# Mutating a minibinder against an Actinomycetes acylphosphatase

The target was an acylphosphatase from Actinomycetes.

Target sequence: MGFFDFFTDRTPAEPAEIRLVALVSGKVQGVGFRWWCAGTAKPMGLTGYAENLDDGRVKVVAEGTATSCARLVDILRGGDTAGRVDEVLVEWEEPSGSFRGFGIR

Starting binder sequence: MSRELRRLLRELQKYAKKDPKKAMRILRKMIRYVKRSNMSKRRKRKVLSALRRSVRRVKEVIREKGNDPKLLREVFREEADVIEAYLSAKPR

The two are predicted to dock like this:
Amino acid sequence: MGFFDFFTDRTPAEPAEIRLVALVSGKVQGVGFRWWCAGTAKPMGLTGYAENLDDGRVKVVAEGTATSCARLVDILRGGDTAGRVDEVLVEWEEPSGSFRGFGIR
Amino acid sequence: MSRELRRLLRELQKYAKKDPKKAMRILRKMIRYVKRSNMSKRRKRKVLSALRRSVRRVKEVIREKGNDPKLLREVFREEADVIEAYLSAKPR
Repeated sequence: MGFFDFFTDRTPAEPAEIRLVALVSGKVQGVGFRWWCAGTAKPMGLTGYAENLDDGRVKVVAEGTATSCARLVDILRGGDTAGRVDEVLVEWEEPSGSFRGFGIR
Repeated sequence: MSRELRRLLRELQKYAKKDPKKAMRILRKMIRYVKRSNMSKRRKRKVLSALRRSVRRVKEVIREKGNDPKLLREVFREEADVIEAYLSAKPR
């Protein structure tokens, strides 16, 4: 139990201090981008979701510490992602605290 | 966000890249401003906690790693981003 937990564990969810809402433009639909977001956000302790929008963008909603959310923005803008990110528009909001895990919508 | 806090944030972002001592003075100025502002008690507590944590983090970096200008510019850049997030957060 304990030893193998280290190899399968995710970082526990961080307290919801802030909500990030990011609108991500580029070649980000149909390329595994939402799965990439979940795989990146979960180890950082972030909860929320990534959702394809009708206009071709992906909406990323994340709650956690401001440090972790800001780092996610840096990663998204840095381009080391699935697909190709052209632009990231960011809004900050008060958190709900109601997400469990990080989903794909 | 008030006009004065927006001005101080822009100053922080500017001097985070140039002058860590001035950036620290701006952080302290922001703390004083927020303490006497009319923000709600809950929001004031969150913003002050973030500002004070930034001051502590910078002091710890100096103590452990010295006055490395390149490192301090990166630390201040990250802290300015965190503070901006807290100051910009909108009610849902």

All structures and changes in binding described here were computed predictions, not laboratory measurements.

## E78->L and A89->M

In the starting binder, E78 on helix 4 formed a salt bridge with target R71, and A89, in the tail after that helix, lay against target I18, W92 and E93. With leucine and methionine in their places, predicted binding was greatly reduced. The variant could not be placed reliably on the target, so no new contacts showed which mutation was responsible. The starting design remained the current lead.

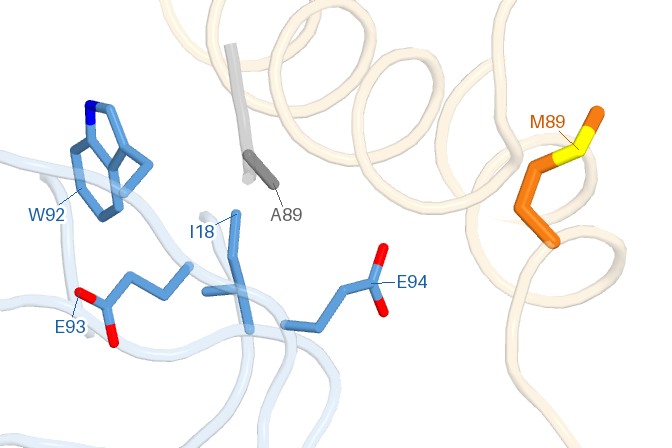
A89->M beside target I18, W92, E93 and E94, with the old side chain in gray, the new one in orange and target residues in blue. Only one of the repeated predictions is pictured each time, with dashes for its possible hydrogen bonds; a bond that most other predictions lack is treated as absent in the text.

## V82->T, Y86->N, A89->K and R92->L

On helix 4, V82 touched target A66 and T67, while Y86 touched target A66 and hydrogen-bonded to target E17. In the tail, A89 met target I18, W92 and E93, and R92 lay along target R19, E94 and S96. Predicted affinity fell sharply, and no dependable binding mode emerged. Making three packing residues more polar may have raised the cost of burying them.

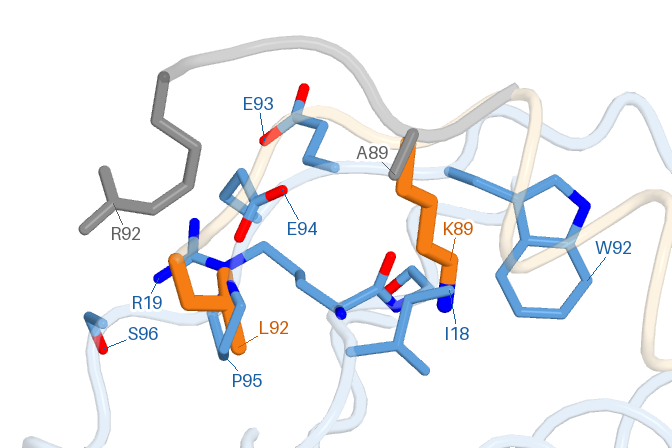
R92->L and A89->K with target I18, R19 and W92 through S96.

## Y86->E, K90->Y and R92->Q

Besides Y86 and R92, this variant replaced tail residue K90, which formed a salt bridge with target E91 and backbone hydrogen bonds with target W92 and E94. It was predicted to bind far worse, and its placement was uncertain. Removing two positive charges and adding a negative one probably suited this glutamate-rich surface poorly.

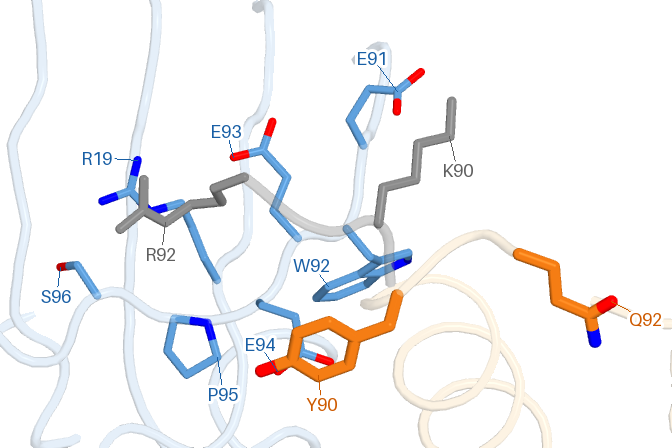
R92->Q and K90->Y with target R19 and E91 through S96.

## V82->E, A89->S and R92->K

Binder V82 had rested on target A66 and T67, A89 beside target I18, and R92 along target R19, E94 and S96. Together the mutations were expected to reduce affinity severely. No trustworthy contacts could be read, but a carboxylate in place of a packed valine was one plausible cause, since burying a charge strips it of water.

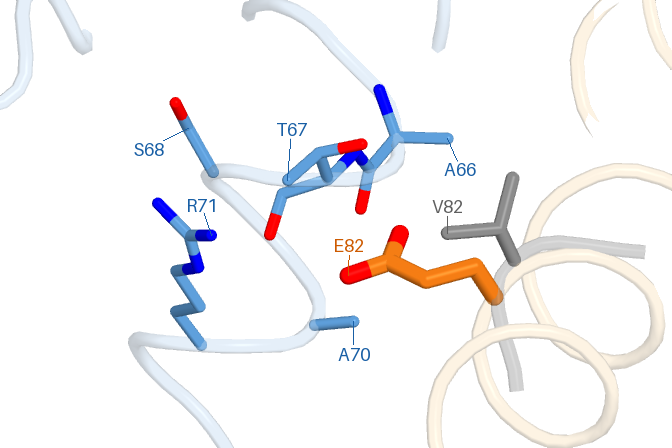
V82->E near target A66, T67, A70 and R71.

## R53->S, E78->K, Y86->P and A89->I

R53 on helix 3 only grazed target E17. Binder E78 paired with target R71, Y86 contacted target E17 and A66, and A89 sat by target I18. Predicted binding dropped steeply, leaving no well-defined complex. Proline lacks the backbone NH that a helix uses for hydrogen bonding and may have distorted helix 4, although the other mutations could also have contributed.

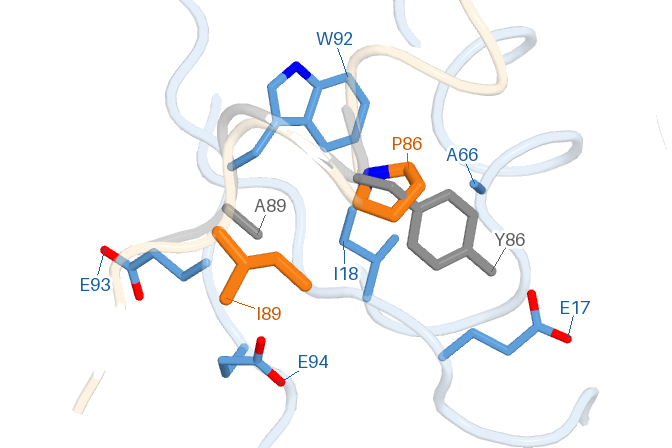
A89->I and Y86->P with target E17, I18, A66 and W92 through E94.

## E78->N and V82->Y

These binder residues lay one turn apart on helix 4, with E78 facing target R71 and V82 facing target A66 and T67. The variant was predicted to bind much worse and had no reliable position on the target. A tyrosine ring may have been too bulky where valine had fitted against the target helix.

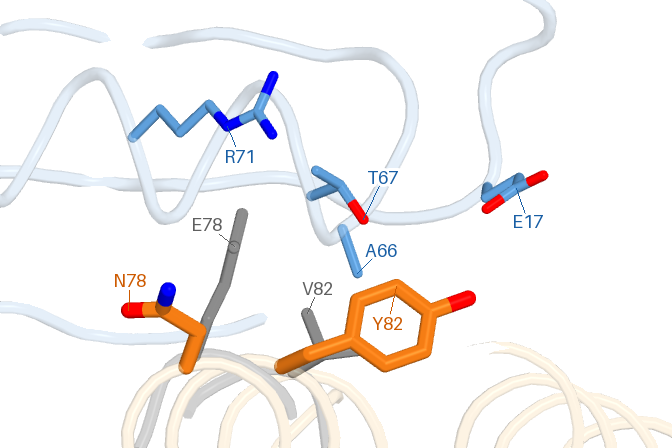
V82->Y and E78->N with target E17, A66, T67 and R71.

## A85->Y, A89->K and R92->Y

Both A85 on helix 4 and A89 in the tail touched target W92, while binder R92 reached target R19, E94 and S96. Predicted affinity fell a long way. The new interface was unresolved, but crowding of the target tryptophan by tyrosine, or a lysine charge beside nonpolar target I18, could have accounted for the loss.

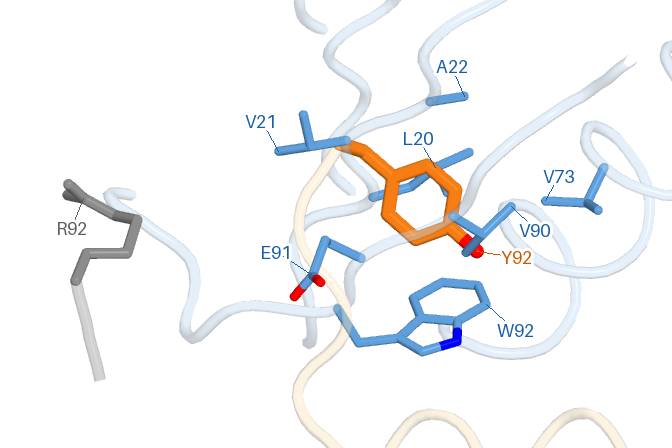
R92->Y with target L20 through A22, V73 and V90 through W92.

## S49->R, S54->A and S88->Y

S49 and S54 on helix 3 had no consistent target contact, and S88 on helix 4 only brushed target W92. Predicted binding was strongly reduced, with no credible bound arrangement. The sparse original contacts did not explain so large an effect.

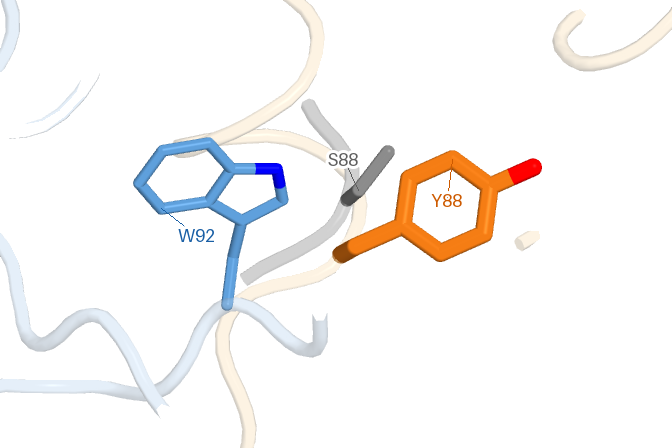
S88->Y beside target W92.

## V82->P and A89->V

Binder V82 had contacted target A66 and T67, and A89 had contacted target I18, W92 and E93. This pair of mutations was expected to reduce affinity greatly, and the binder's placement became uncertain. Proline within helix 4 was a likely source of strain, though its effect could not be separated from that of the branched valine in the tail.

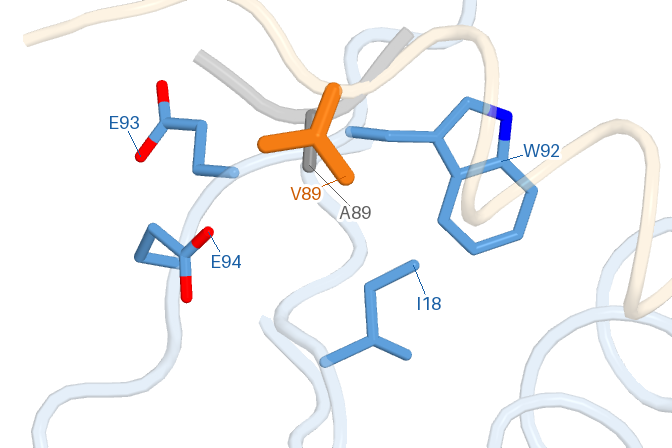
A89->V with target I18, W92, E93 and E94.

## R42->K, Y86->H and K90->L

R42 on helix 3 formed a salt bridge with target E94, as binder K90 did with target E91. Binder Y86 touched target E17 and A66. The variant was predicted to bind far worse and gave no dependable contacts. Leucine could not have kept the charge pair with target E91, and lysine offered fewer hydrogen-bond donors than arginine, so either may have mattered.

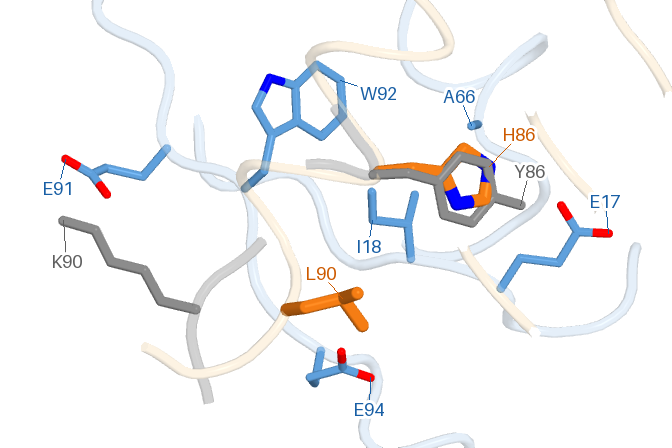
Y86->H and K90->L with target E17, I18, A66, E91, W92 and E94.

## E78->K, A89->S and K90->G

Binder E78 and K90 had formed salt bridges with target R71 and E91 respectively, and A89 had nestled against target I18, W92 and E93. Predicted binding was reduced, though less drastically than in the preceding variants, and the complex was again poorly defined. Glycine may have loosened the backbone pairing with the target while also removing a charge. The starting design was still the current lead.

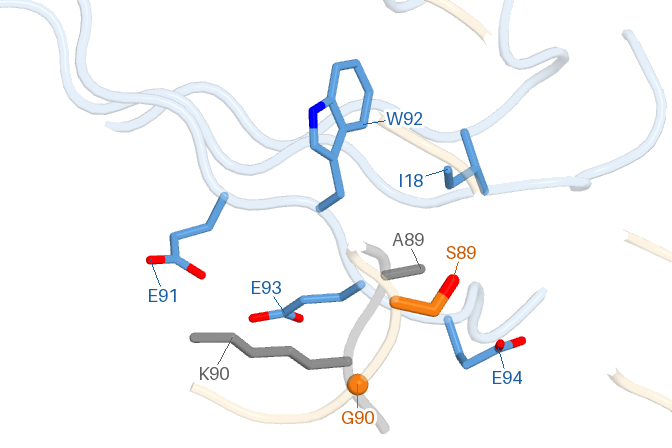
K90->G and A89->S with target I18 and E91 through E94.

## K46->L and A89->M

K46 on helix 3 formed a salt bridge with target E94, and binder A89 touched target I18, W92 and E93. Predicted affinity rose greatly, and this variant became the current lead.

L46 packed against target E17, while M89 kept alanine's partners and added target E94. Binder R42 gained a hydrogen bond to the backbone of target E17 and contact with target P95, and R53 hydrogen-bonded to target T67. Target R71 lost both its salt bridge with binder E78 and its like-charge approach to binder R57.

The two nonpolar side chains probably let the binder settle more closely around target E17 and I18. Because A89->M had fared badly alongside E78->L, methionine was no guarantee of improvement, and neither mutation could be credited alone.

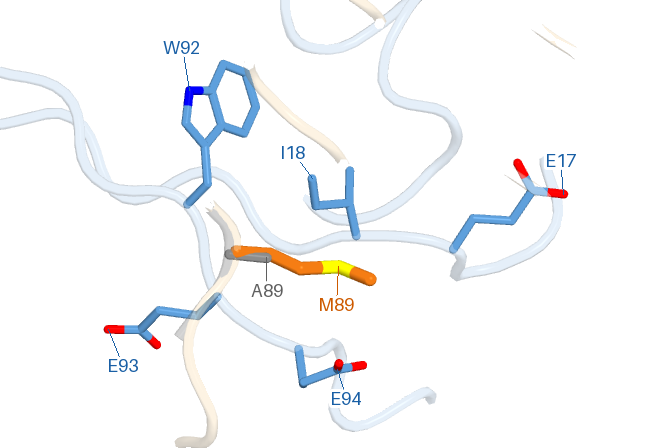
A89->M with target E17, I18, W92, E93 and E94.

## R42->Y, A85->M and Y86->L

In the current lead, R42 engaged target E17, E94 and P95, and A85 touched target W92. Binder Y86 lay against target I18 and A66 and hydrogen-bonded to target E17 and the backbone of target A66. Predicted binding was severely reduced, with no reliable placement. Tyrosine could not have reproduced arginine's salt bridge, and methionine may have crowded target W92.

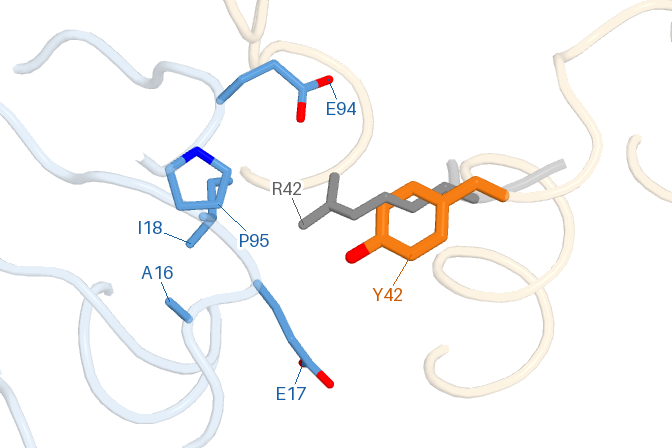
R42->Y with target A16, E17, I18, E94 and P95.

## K90->D and P91->I

In the binder's tail, K90 paired with target E91 and the backbone of target W92 and E94, while P91 made only glancing contact with target E94. Predicted affinity fell sharply, and no clear complex formed in the prediction. Aspartate probably repelled target E91, and losing proline may have made the tail floppier.

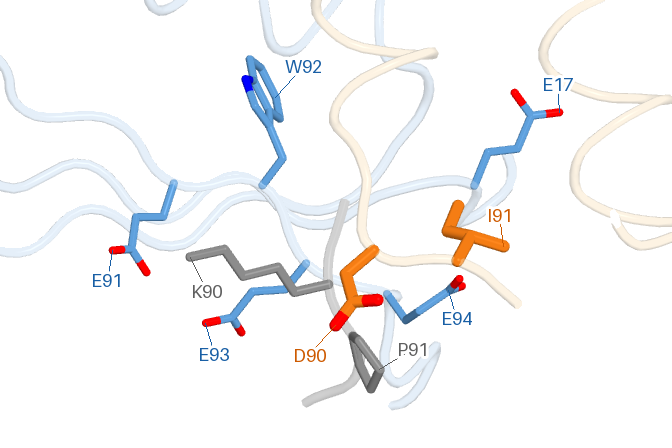
K90->D and P91->I with target E17 and E91 through E94.

## M89->K and K90->R

Binder M89 lay across target I18, W92, E93 and E94, next to the salt bridge from K90 to target E91. The variant was predicted to bind much worse, with its position unresolved. Arginine preserved the charge at position 90, so suspicion fell more on lysine at 89, which also appeared in two earlier unfavorable variants. Neither mutation was tested alone.

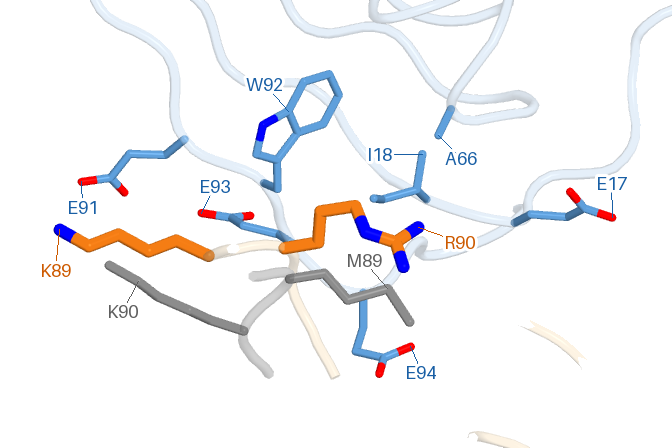
M89->K and K90->R with target E17, I18, A66 and E91 through E94.

## L46->Q and R77->I

Binder L46 rested on target E17, and R77 on helix 4 formed a salt bridge with target D74. These mutations were expected to reduce affinity and were not kept.

Q46 hydrogen-bonded to target E94, and I77 had no lasting contact. Binder R42 and R53 lost their recently gained contacts, R57 and E78 returned to target R71, and E78 also touched target T67. This resembled the starting interface, suggesting that a polar residue at binder position 46 favored that arrangement. The missing salt bridge to target D74 may also have contributed.

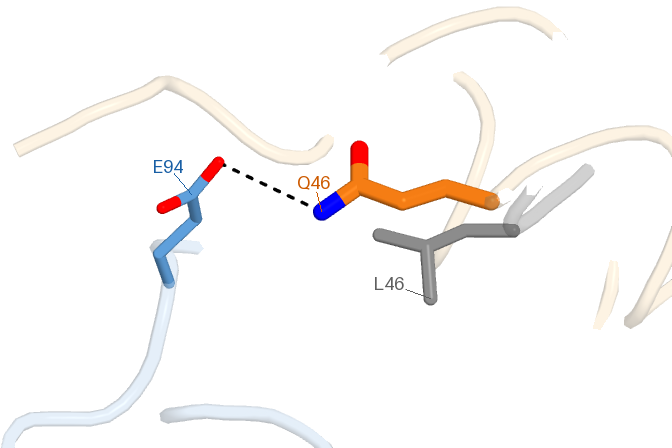
L46->Q beside target E94.

## K21->R, D81->A and Y86->L

K21 on helix 2 had no persistent target contact, and D81 on helix 4 sat near the like charge of target D74. Binder Y86 contacted target E17, I18 and A66. Predicted binding was improved, and all three mutations joined K46->L and A89->M in the current lead.

Neither R21 nor A81 held a target contact, and L86 kept only the packing against target A66. Binder R42 gained a hydrogen bond to the backbone of target A16, while M89 lost contact with target W92. Relief of repulsion from target D74 was a plausible reason for the gain. The tyrosine's hydrogen bonds appeared dispensable here, which pointed to R42->Y or A85->M as the likelier problem in the earlier variant containing Y86->L.

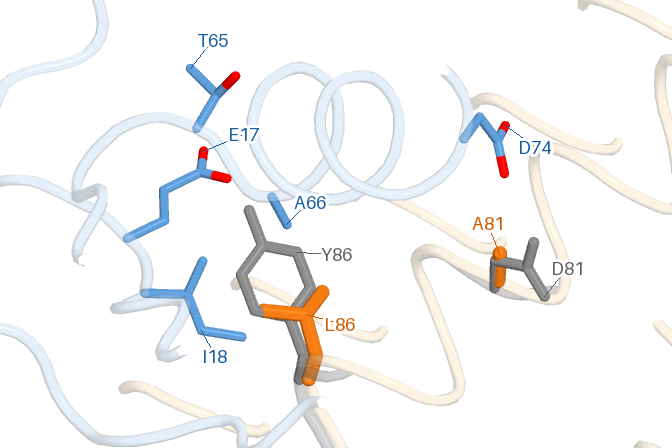
Y86->L and D81->A with target E17, I18, T65, A66 and D74.

## R53->G, R77->Y, S88->T and R92->K

Binder R53 skimmed target T67, R77 paired with target D74, and S88 lay against target W92. Binder R92 stretched across target R19 and E93 through S96, hydrogen-bonding to the backbone of target E94. Predicted affinity fell, so the current lead was retained.

G53 had no regular contact, and Y77, T88 and K92 only grazed target D74, W92 and E94 respectively. Binder M89 regained target W92. The lost salt bridge and weaker tail contacts probably outweighed that recovery, with lysine apparently unable to stand in for arginine's broad, flat guanidinium group.

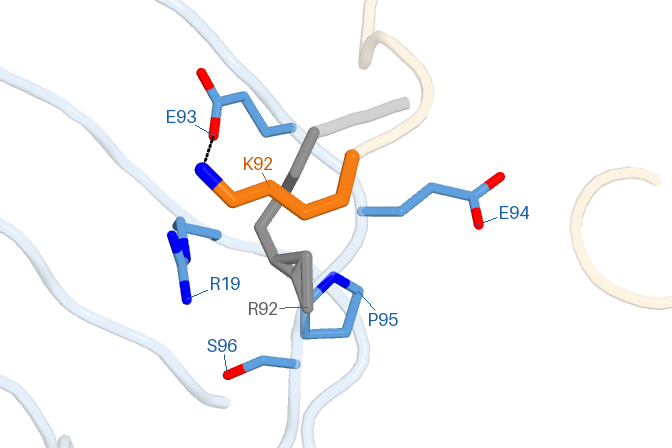
R92->K with target R19 and E93 through S96.

## Q13->K, I26->T, K29->R and E60->R

Q13 lay on binder helix 1, I26 and K29 on helix 2, and E60 on helix 3, and none consistently touched the target. The variant was predicted to bind better and became the current lead. The new residues made no steady contacts either, so the interface did not explain the gain. A more positive net charge may have complemented the acidic site, or the binder's fold may have shifted subtly.

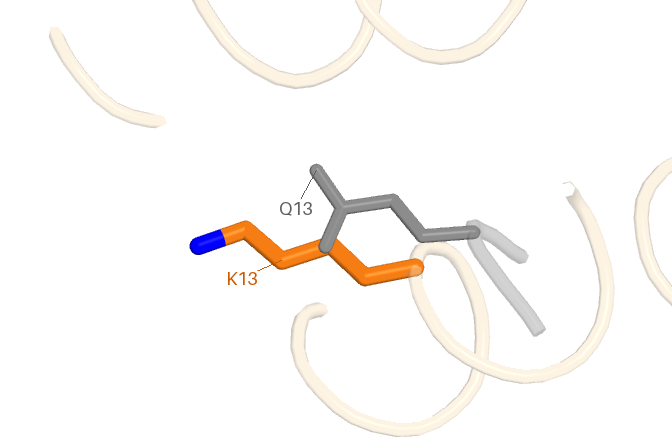
Q13->K on the binder, with no target residue close enough to be drawn.

## The best design and what the predictions favored

That last variant was the best overall and was predicted to bind far better than the start, with a confidently modelled interface. It carried Q13->K, K21->R, I26->T, K29->R, K46->L, E60->R, D81->A, Y86->L and A89->M.

Final binder sequence: MSRELRRLLRELKKYAKKDPRKAMRTLRRMIRYVKRSNMSKRRKRLVLSALRRSVRRVKRVIREKGNDPKLLREVFREEAAVIEALLSMKPR

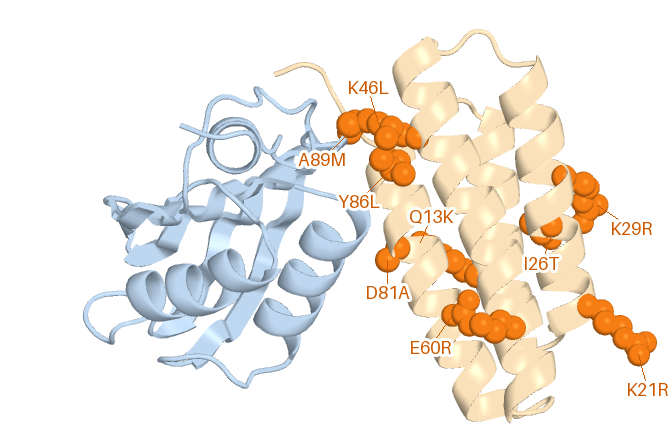
The whole final complex, with the target in pale blue, the binder in pale orange and side chains that differ from the start as orange spheres.

Every variant combined mutations, so preferences at single positions remained inferences. The predictions favored positive binder residues facing the target's acids: R42 at target E94, R77 at target D74 and K90 at target E91. Backbone recognition accompanied these pairs, with R42 bonding to target A16 and E17, and the main chain of K90 to target W92 and E94. Arginine was also favored at binder position 92, where it covered target E93 through S96 despite the nearby charge of target R19.

Between these polar anchors, the predictions favored nonpolar side chains of suitable size: L46 on target E17, V82 and L86 on target A66, a small A85 on target W92, and a flexible M89 reaching target I18, E93 and E94. They tended to disfavor an acid near target D74 or E91, lysine at binder position 89, polar residues at 46 or 82, bulky ones at 82 or 85, proline in helix 4, and replacement of the basic anchors, even by a residue of the same charge.